# Nanobody variants against a YokE-like PH domain protein

The target is a YokE-like PH domain-containing protein from Jeotgalicoccus.

Target sequence: MYNKLKHIEGVNLLPKEVVGPALVGSVEYFNGEKSTYHGSLVATTHRLFMNLEDNDLVCVEEISFDNITRITVEELLMVGHILHIWQDDKLLISIKSISEGKLEKFLEFYYKYKAQHAADTASAEALA

Starting nanobody, numbered sequentially along the chain: QVQLVESGGALVQPGGSLRLSCAASGRFSLIIGMRWYRQAPGKEREWVAYISGFDGDTLYEDSVKGRFTISRDDARNTVYLQMNSLKPEDTAVYYCAAFIVSSISERDYWGQGTQVTVSS

Folding the sequences together gives this model.
């Protein structure tokens, strides 16, 4: 069954970019104020995407690997795991009540390609 | 707090076999993946094998493919490295590493290492 929250519709993928695992749940997004949506995080080999569902529309927002400085995970009794994405000391996004996707798979994929991104960036800067 | 402890290192003859263990203990949220590294005298530490924390997929450094097998026992939070057809160039201190994400950490944890010596 097709689930818009597990895809990144309306986005032109970068060369060699591959869409990877997703987490579906309750997304808290901070842009001047906290907003909460049913939504998802989708990882690709190059970046993260946040899908926010509002009524029957899904808004897609890119999260550059360069803007992510830290990920933390807390585990609360009866709530389960909560994933937090940080830029320095600023909390950007939280996802909780995860109903689809495997957190370990999502993070394993993310860390693999975040490391590749850092290596590619270092090589490009050395050649430039 | 997380602790990784390697065991099983020994002196073995060329062509012999050895099984290393790495046990993880303590409080932790998620182990993303577990790895074996080795460091021979005078050389940099090099990656040997990887096993995914999610699905158990494995990857190996080319020089050990077909000879070494990484596996895990989730019930014991333990990872193994079965080393067969050992060669003198496999002589090294073998380190276990795990990447762990929690409310307070996003980092690798390392064991103290276990010595493997392959000599006649």
């Amino acid at each position: 069954m097709y689930n818009k929250l597990k895809h990144i519709e309306g986005v032109n993928l970068l060369p060699k970019e591959v869409v990877g695992p997703a987490l579906v749940g309750s997304v808290e997004y901070f842009n001047g104020e906290k907003s909460t949506y049913h939504g998802s995080l989708v990882a690709t080999t190059h970046r993260l995407f946040m899908n926010l569902e509002d009524n029957d529309l899904v808004c897609v927002e890119e999260i550059s690997f360069d803007n992510i400085t830290r990920i933390t995970v807390e585990e609360l009794l009866m709530v389960g795991h909560i994933l937090h994405i940080w830029q320095d000391d600023k909390l950007l996004i939280s996802i909780k009540s995860i109903s689809e996707g495997k957190l370990e798979k999502f993070l394993e994929f993310y860390y693999k390609y975040k490391a590749q991104h850092a290596a590619d960036t270092a090589s490009a800067e050395a050649l430039a | 707090q997380v602790q990784l402890v390697e065991s099983g290192g020994a002196l073995v003859q060329p062509g012999g076999s050895l099984r290393l263990s790495c046990a993880a203990s303590g409080r932790f949220s998620l182990i993303i993946g577990m790895r074996w590294y080795r460091q021979a005298p005078g050389k940099e530490r090099e990656w040997v094998a990887y096993i995914s924390g999610f699905d158990g997929d494995t990857l190996y450094e080319d020089s050990v493919k077909g000879r070494f097998t990484i596996s895990r026992d989730d019930a014991r939070n333990t990872v193994y490295l079965q080393m067969n057809s050992l060669k003198p160039e496999d002589t090294a201190v073998y380190y276990c590493a795990a990447f762990i994400v929690s409310s307070i950490s996003e980092r690798d944890y390392w064991g103290q290492g276990t010595q493997v010596t392959v000599s006649s």

All structures and outcomes here are predictions from a structural model, and none has been verified by experiment.

## 1. Y50S/E106Y

In the starting nanobody, our first template, Tyr50 of CDR2 hydrogen-bonds to target Glu108. Glu106 of CDR3 lies against target Arg70 and Tyr111, and hydrogen-bonds to Tyr111 and the Ile71 backbone. If the binder takes on Y50S/E106Y, its engagement with the target will likely be impaired.

The mutant cannot be placed reliably, and the template stays. Lost hydrogen bonds are a plausible cause, but the two changes cannot be judged separately.

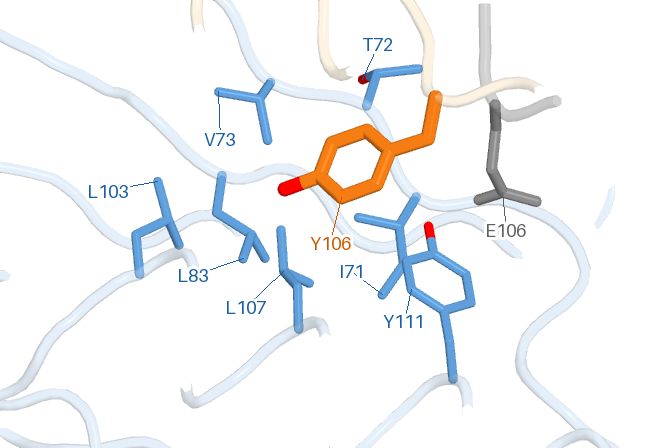
E106Y overlaid on the template's pose near target Ile71, Leu107 and Tyr111, with the old side chain gray, the new one orange and target residues blue. Dashes in these pictures mark polar contacts in a single prediction; the text follows the consensus of the predictions, so the two can differ.

## 2. S102M

Ser102 of CDR3 pairs with target Val73 through a hydrogen bond between their backbones. The S102M variant's predicted engagement with the target fades.

No convincing pose emerges, and the change is dropped. Methionine could make the same backbone bond, so that contact does not explain the loss; perhaps the longer side chain disturbs the loop.

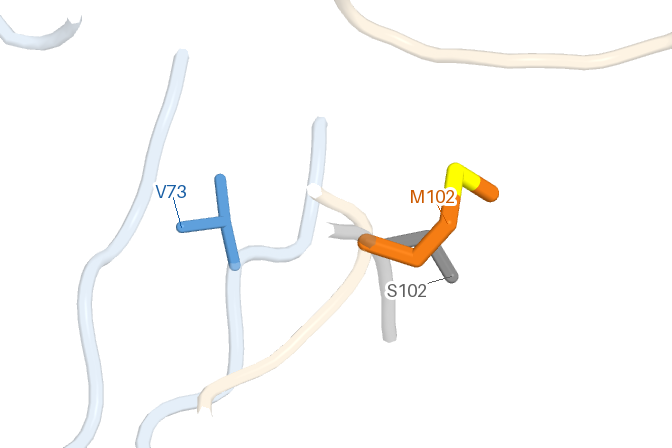
S102M overlaid on the template's pose beside target Val73.

## 3. S102T/S103P

Binder Ser102 and Ser103 both make main-chain hydrogen bonds with target Val73, and Ser103 also rests against target Glu74. For S102T/S103P, the prediction is diminished affinity versus the template.

The binding mode becomes uncertain, and neither change is kept. Proline is the natural suspect, since it lacks an amide hydrogen and restricts the backbone just where it pairs with a target strand, but this mutant does not isolate it.

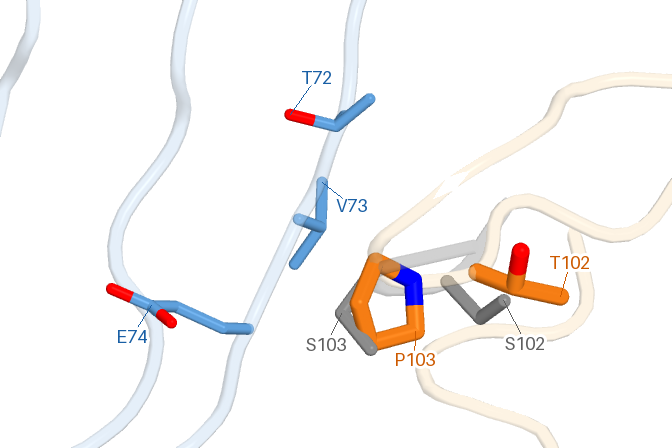
S102T/S103P beside target Thr72, Val73 and Glu74.

## 4. E106D

Binder Glu106 bridges two parts of the target, touching Arg70 and the Ile71 backbone on the strand and Tyr111 on the helix. Should the binder carry E106D, its affinity is predicted to rise sharply. This mutant becomes the template.

Asp106 keeps both hydrogen bonds and now packs against target Ile71 as well as Arg70 and Tyr111. Elsewhere, binder Ser29 meets target Val73, and binder Ile104 gains a backbone hydrogen bond to target Arg70. A carboxylate held one methylene closer to the main chain probably lets the loop sit more snugly against the strand.

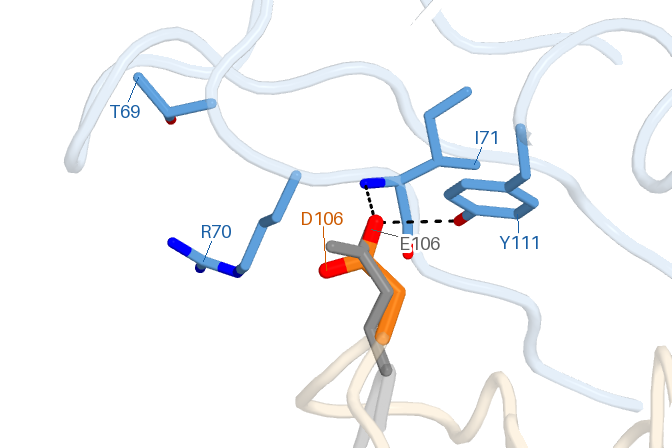
E106D among target Thr69, Arg70, Ile71 and Tyr111.

## 5. S102T

In the new template, binder Ser102 still meets target Val73 backbone to backbone. With S102T, engagement will likely be preserved.

Thr102 makes the same bond, and the template keeps serine. The position seems to accept a small, branched side chain more readily than methionine. That adds to the suspicion of proline in mutant 3, although the template differed there.

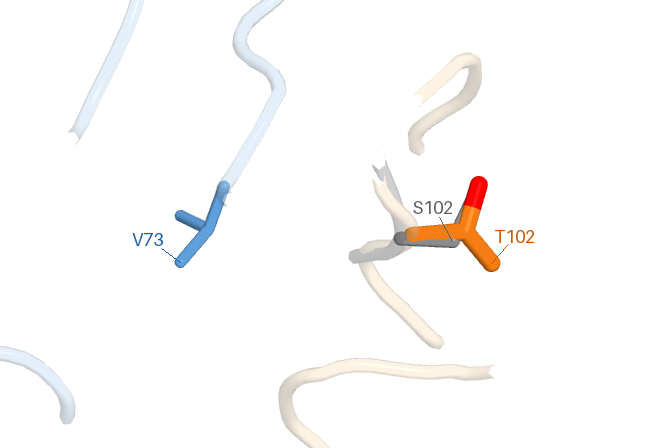
S102T next to target Val73.

## 6. V101L/S103N

Binder Val101 nestles among target Thr72, Val73 and Tyr111, while binder Ser103 bonds to the Val73 backbone and touches Glu74. The V101L/S103N variant's engagement is expected to fade badly.

The model cannot settle on a complex, so the template stands. Leucine may be too long for the space between strand and helix, or asparagine may upset the backbone pairing; either or both could be responsible.

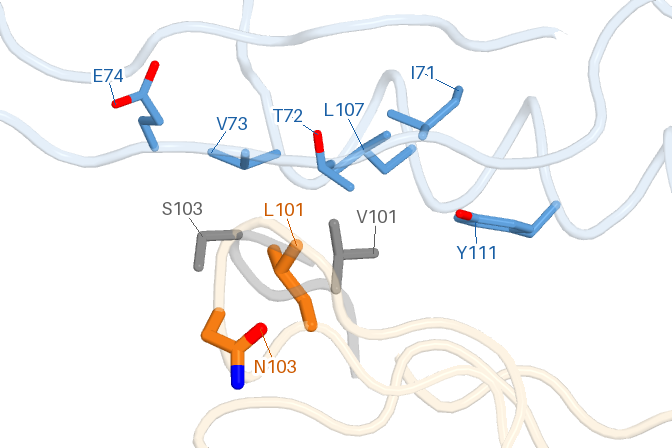
V101L/S103N with target Thr72, Val73, Glu74, Leu107 and Tyr111.

## 7. S105V

Ser105 of CDR3 only grazes target Ile71 and Thr72. For S105V, computed affinity is greatly diminished versus the template.

There is no dependable pose, and serine stays. Such light contacts do not account for so large a loss. Serine's small size or its hydroxyl may support the loop shape that presents the neighboring Asp106.

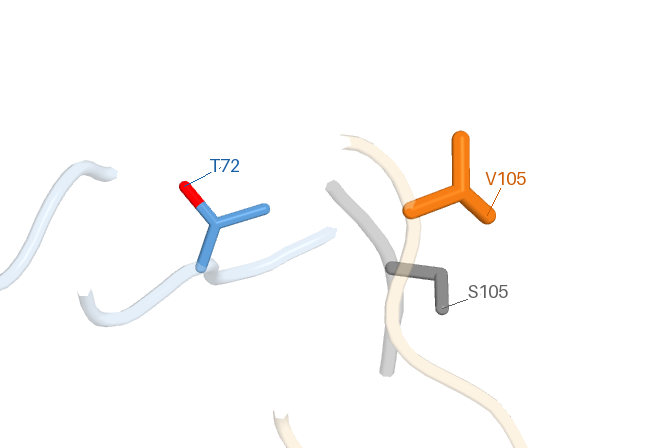
S105V overlaid on the template's pose near target Thr72.

## 8. D106M

Binder Asp106 sits against target Arg70, Ile71 and Tyr111, hydrogen-bonding to the Ile71 backbone and to Tyr111. Should the binder carry D106M, its predicted affinity will fall steeply.

The mutant has no well-defined placement and is set aside. Methionine is longer and lacks the carboxylate oxygens, which suggests that hydrophobic contact cannot replace well-placed hydrogen bonds here.

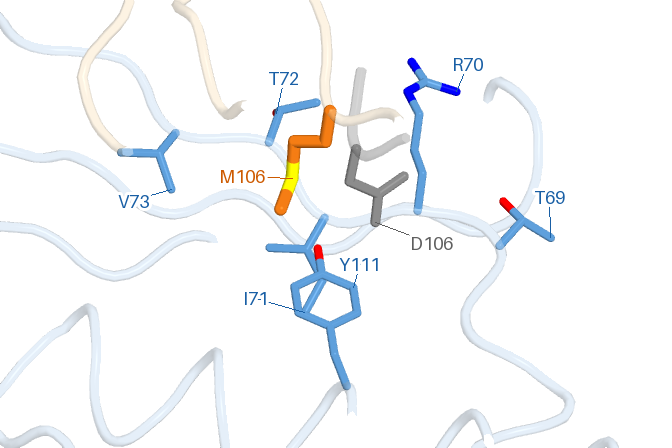
D106M overlaid on the template's pose among target Arg70, Ile71 and Tyr111.

## 9. Y50F/S103Y

Binder Tyr50 hydrogen-bonds to target Glu108, and binder Ser103 lies along target Val73 and Glu74. If the binder takes on Y50F/S103Y, its engagement is expected to be impaired, so neither change carries forward.

Phe50, lacking the hydroxyl, makes no consistent contact with the target. Tyr103 keeps both the backbone bond to Val73 and the packing against Glu74. The missing bond to Glu108 is the more visible explanation, though a cost from the bulky Tyr103 cannot be excluded.

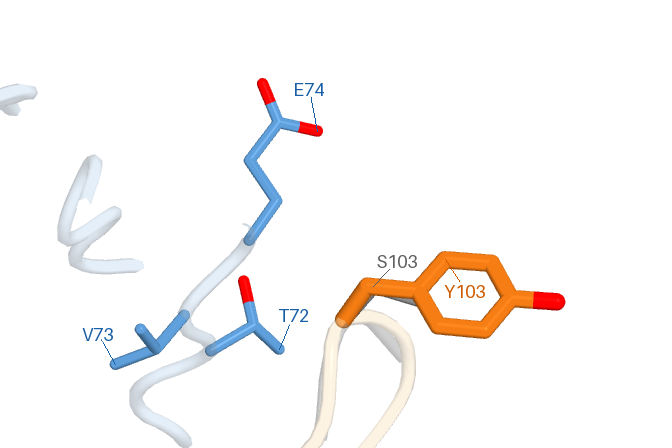
S103Y beside target Thr72, Val73 and Glu74.

## 10. F99H

Phe99 of CDR3 leans against target Tyr111. In the model, the F99H variant's engagement fades severely.

No trustworthy pose remains, and phenylalanine is retained. Histidine is also aromatic, but it is smaller and much more polar, so it probably makes a poorer hydrophobic partner for the tyrosine and costs more to remove from water.

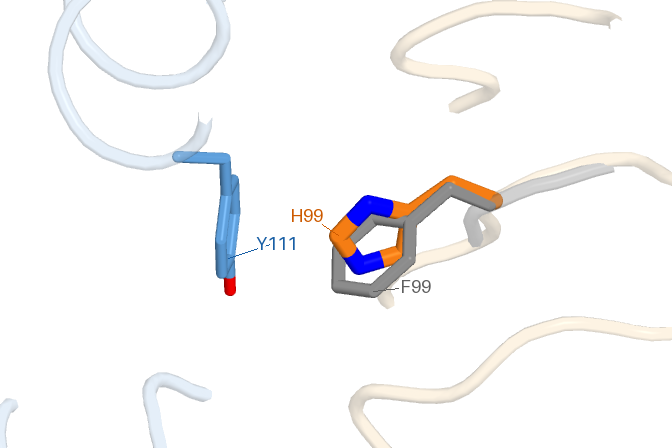
F99H next to target Tyr111.

## 11. S52T/F99M

Ser52 of CDR2 hydrogen-bonds to target Glu108, and binder Phe99 contacts target Tyr111. For S52T/F99M, predicted affinity is retained, and the template is unchanged.

Met99 still packs against Tyr111, whereas Thr52 only brushes Glu108. Target Glu104 gains contact with binder Ile32 and loses it with binder Leu30 and Phe54. Set beside the histidine result, this suggests that hydrophobicity matters more than aromaticity at position 99, although the two changes might be offsetting each other.

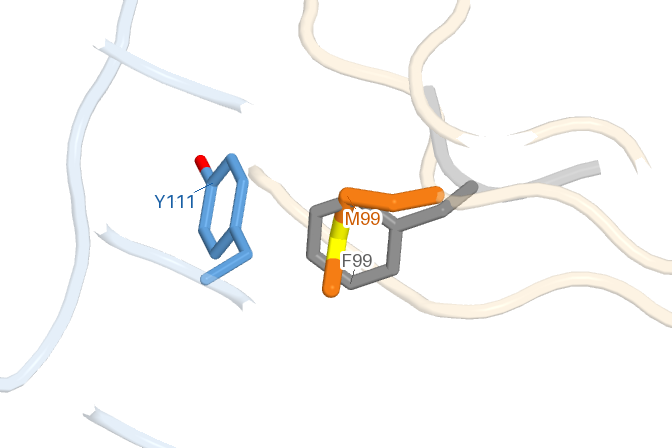
F99M next to target Tyr111.

## 12. S105F

Binder Ser105 lies at the edge of the interface, in faint contact with target Ile71 and Thr72. Should the binder carry S105F, its affinity is predicted to fall a long way.

The complex is poorly defined, and the change is discarded. Valine and phenylalanine differ in shape, but both add nonpolar bulk and remove the hydroxyl. Their shared outcome fits a loop that needs something small or polar here.

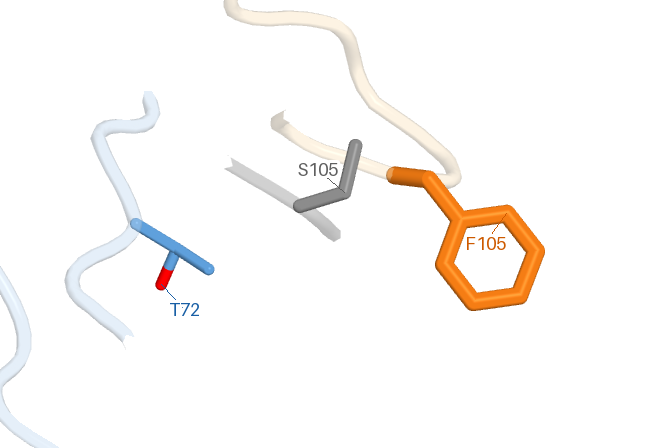
S105F overlaid on the template's pose near target Thr72.

## 13. I104T

Binder Ile104 makes a backbone hydrogen bond to target Arg70. If the binder takes on I104T, its engagement will likely be preserved.

Thr104 keeps that bond, and the template stays as it is. Both residues are beta-branched and the contact runs through the main chain, which may be why the added polarity makes little difference.

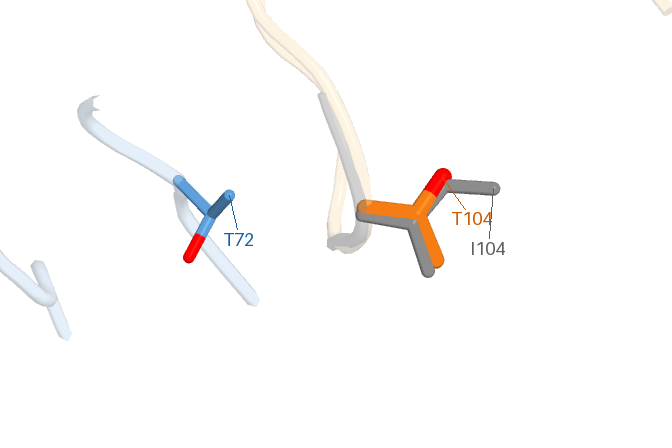
I104T near target Thr72.

## 14. D106Y

Binder Asp106 links the target's Ile71 backbone to its Tyr111 while resting against Arg70. The D106Y variant's modelled engagement fades drastically.

No credible pose is found, so aspartate stays. Tyrosine can form hydrogen bonds, but its hydroxyl sits at the far end of a bulky ring. All the residues tried here are consistent with a site that prefers a carboxylate on a short side chain.

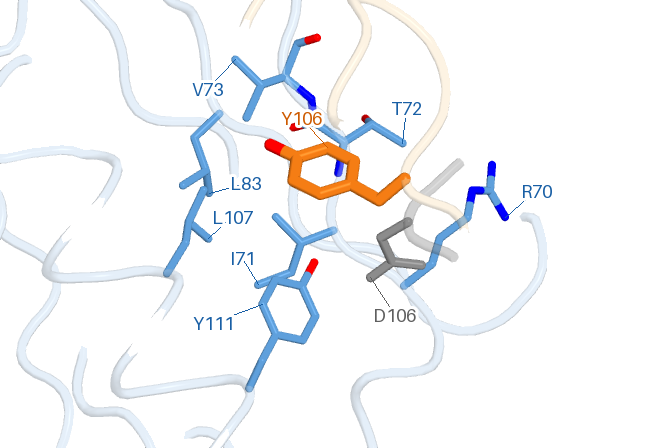
D106Y overlaid on the template's pose among target Arg70, Ile71, Leu107 and Tyr111.

## 15. F54Y/D55E

In CDR2, Phe54 lies against target Lys102, Glu104 and Lys105, while Asp55 sits close to the like charge of target Glu108. For F54Y/D55E, predicted affinity is improved, and this mutant becomes the template.

Tyr54 packs against target Glu104, Lys105 and Glu108, and Glu55 also touches Glu108. Binder Gly53, Tyr54 and Glu55 all make backbone hydrogen bonds to that glutamate. In exchange, Glu108 loses its bond with binder Tyr50 and its contact with binder Ile32, and it now lies near the negative charge of binder Asp57. Binder Leu30 also loses contact with target Val73.

The gain probably comes from the loop cradling the Glu108 carboxylate with its main chain. Position 55 is still acidic, so no charge has been removed, and neither change can be credited alone.

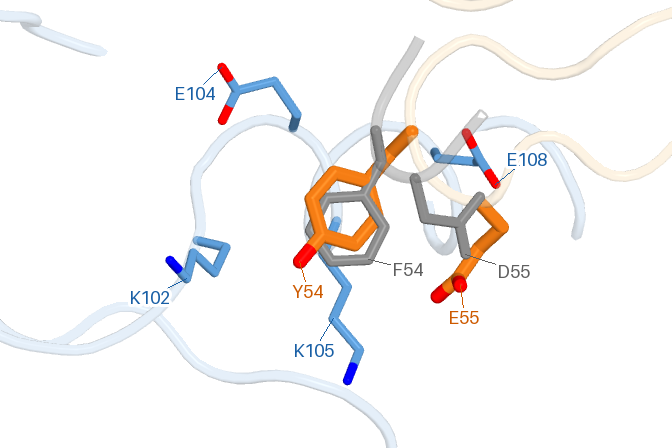
F54Y/D55E with target Lys102, Glu104, Lys105 and Glu108.

## What the predictions favor

The best design overall is F54Y/D55E/E106D. It is predicted to bind far better than the start, and its interface is modelled with confidence.

Final sequence: QVQLVESGGALVQPGGSLRLSCAASGRFSLIIGMRWYRQAPGKEREWVAYISGYEGDTLYEDSVKGRFTISRDDARNTVYLQMNSLKPEDTAVYYCAAFIVSSISDRDYWGQGTQVTVSS

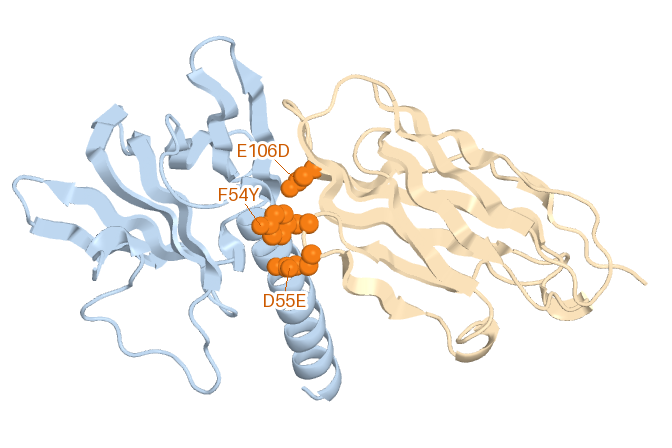
The final complex, with the target pale blue, the binder pale orange and the side chains of F54Y/D55E/E106D as orange spheres.

The predictions favor a binder that holds both the target's strand, from Arg70 to Glu74, and its helix, from Leu103 to Tyr111. The clearest preference is for aspartate at binder position 106, bonding to the target's Ile71 backbone and Tyr111. Binder positions 102 and 103 pair with target Val73 through the main chain; serine suits both, and threonine is tolerated at 102 and at nearby 104. Binder Ser105 is best kept despite its slight contact.

Along the helix, the favored binder sets Val101 and a hydrophobic residue at 99, phenylalanine or possibly methionine, against target Tyr111. Its Leu30 and Ile32 cover target Leu103 and Leu107. Target Glu108 calls for hydrogen-bond donors, supplied in the best design by Ser52 and the backbone of a CDR2 carrying Tyr54 and Glu55 together.

In the binder, the predictions argue against methionine or tyrosine at 106, nonpolar bulk at 105, histidine at 99 and methionine at 102. Leucine at 101, proline or asparagine at 103, and replacements for Tyr50 also deserve caution, though each was seen only alongside another change.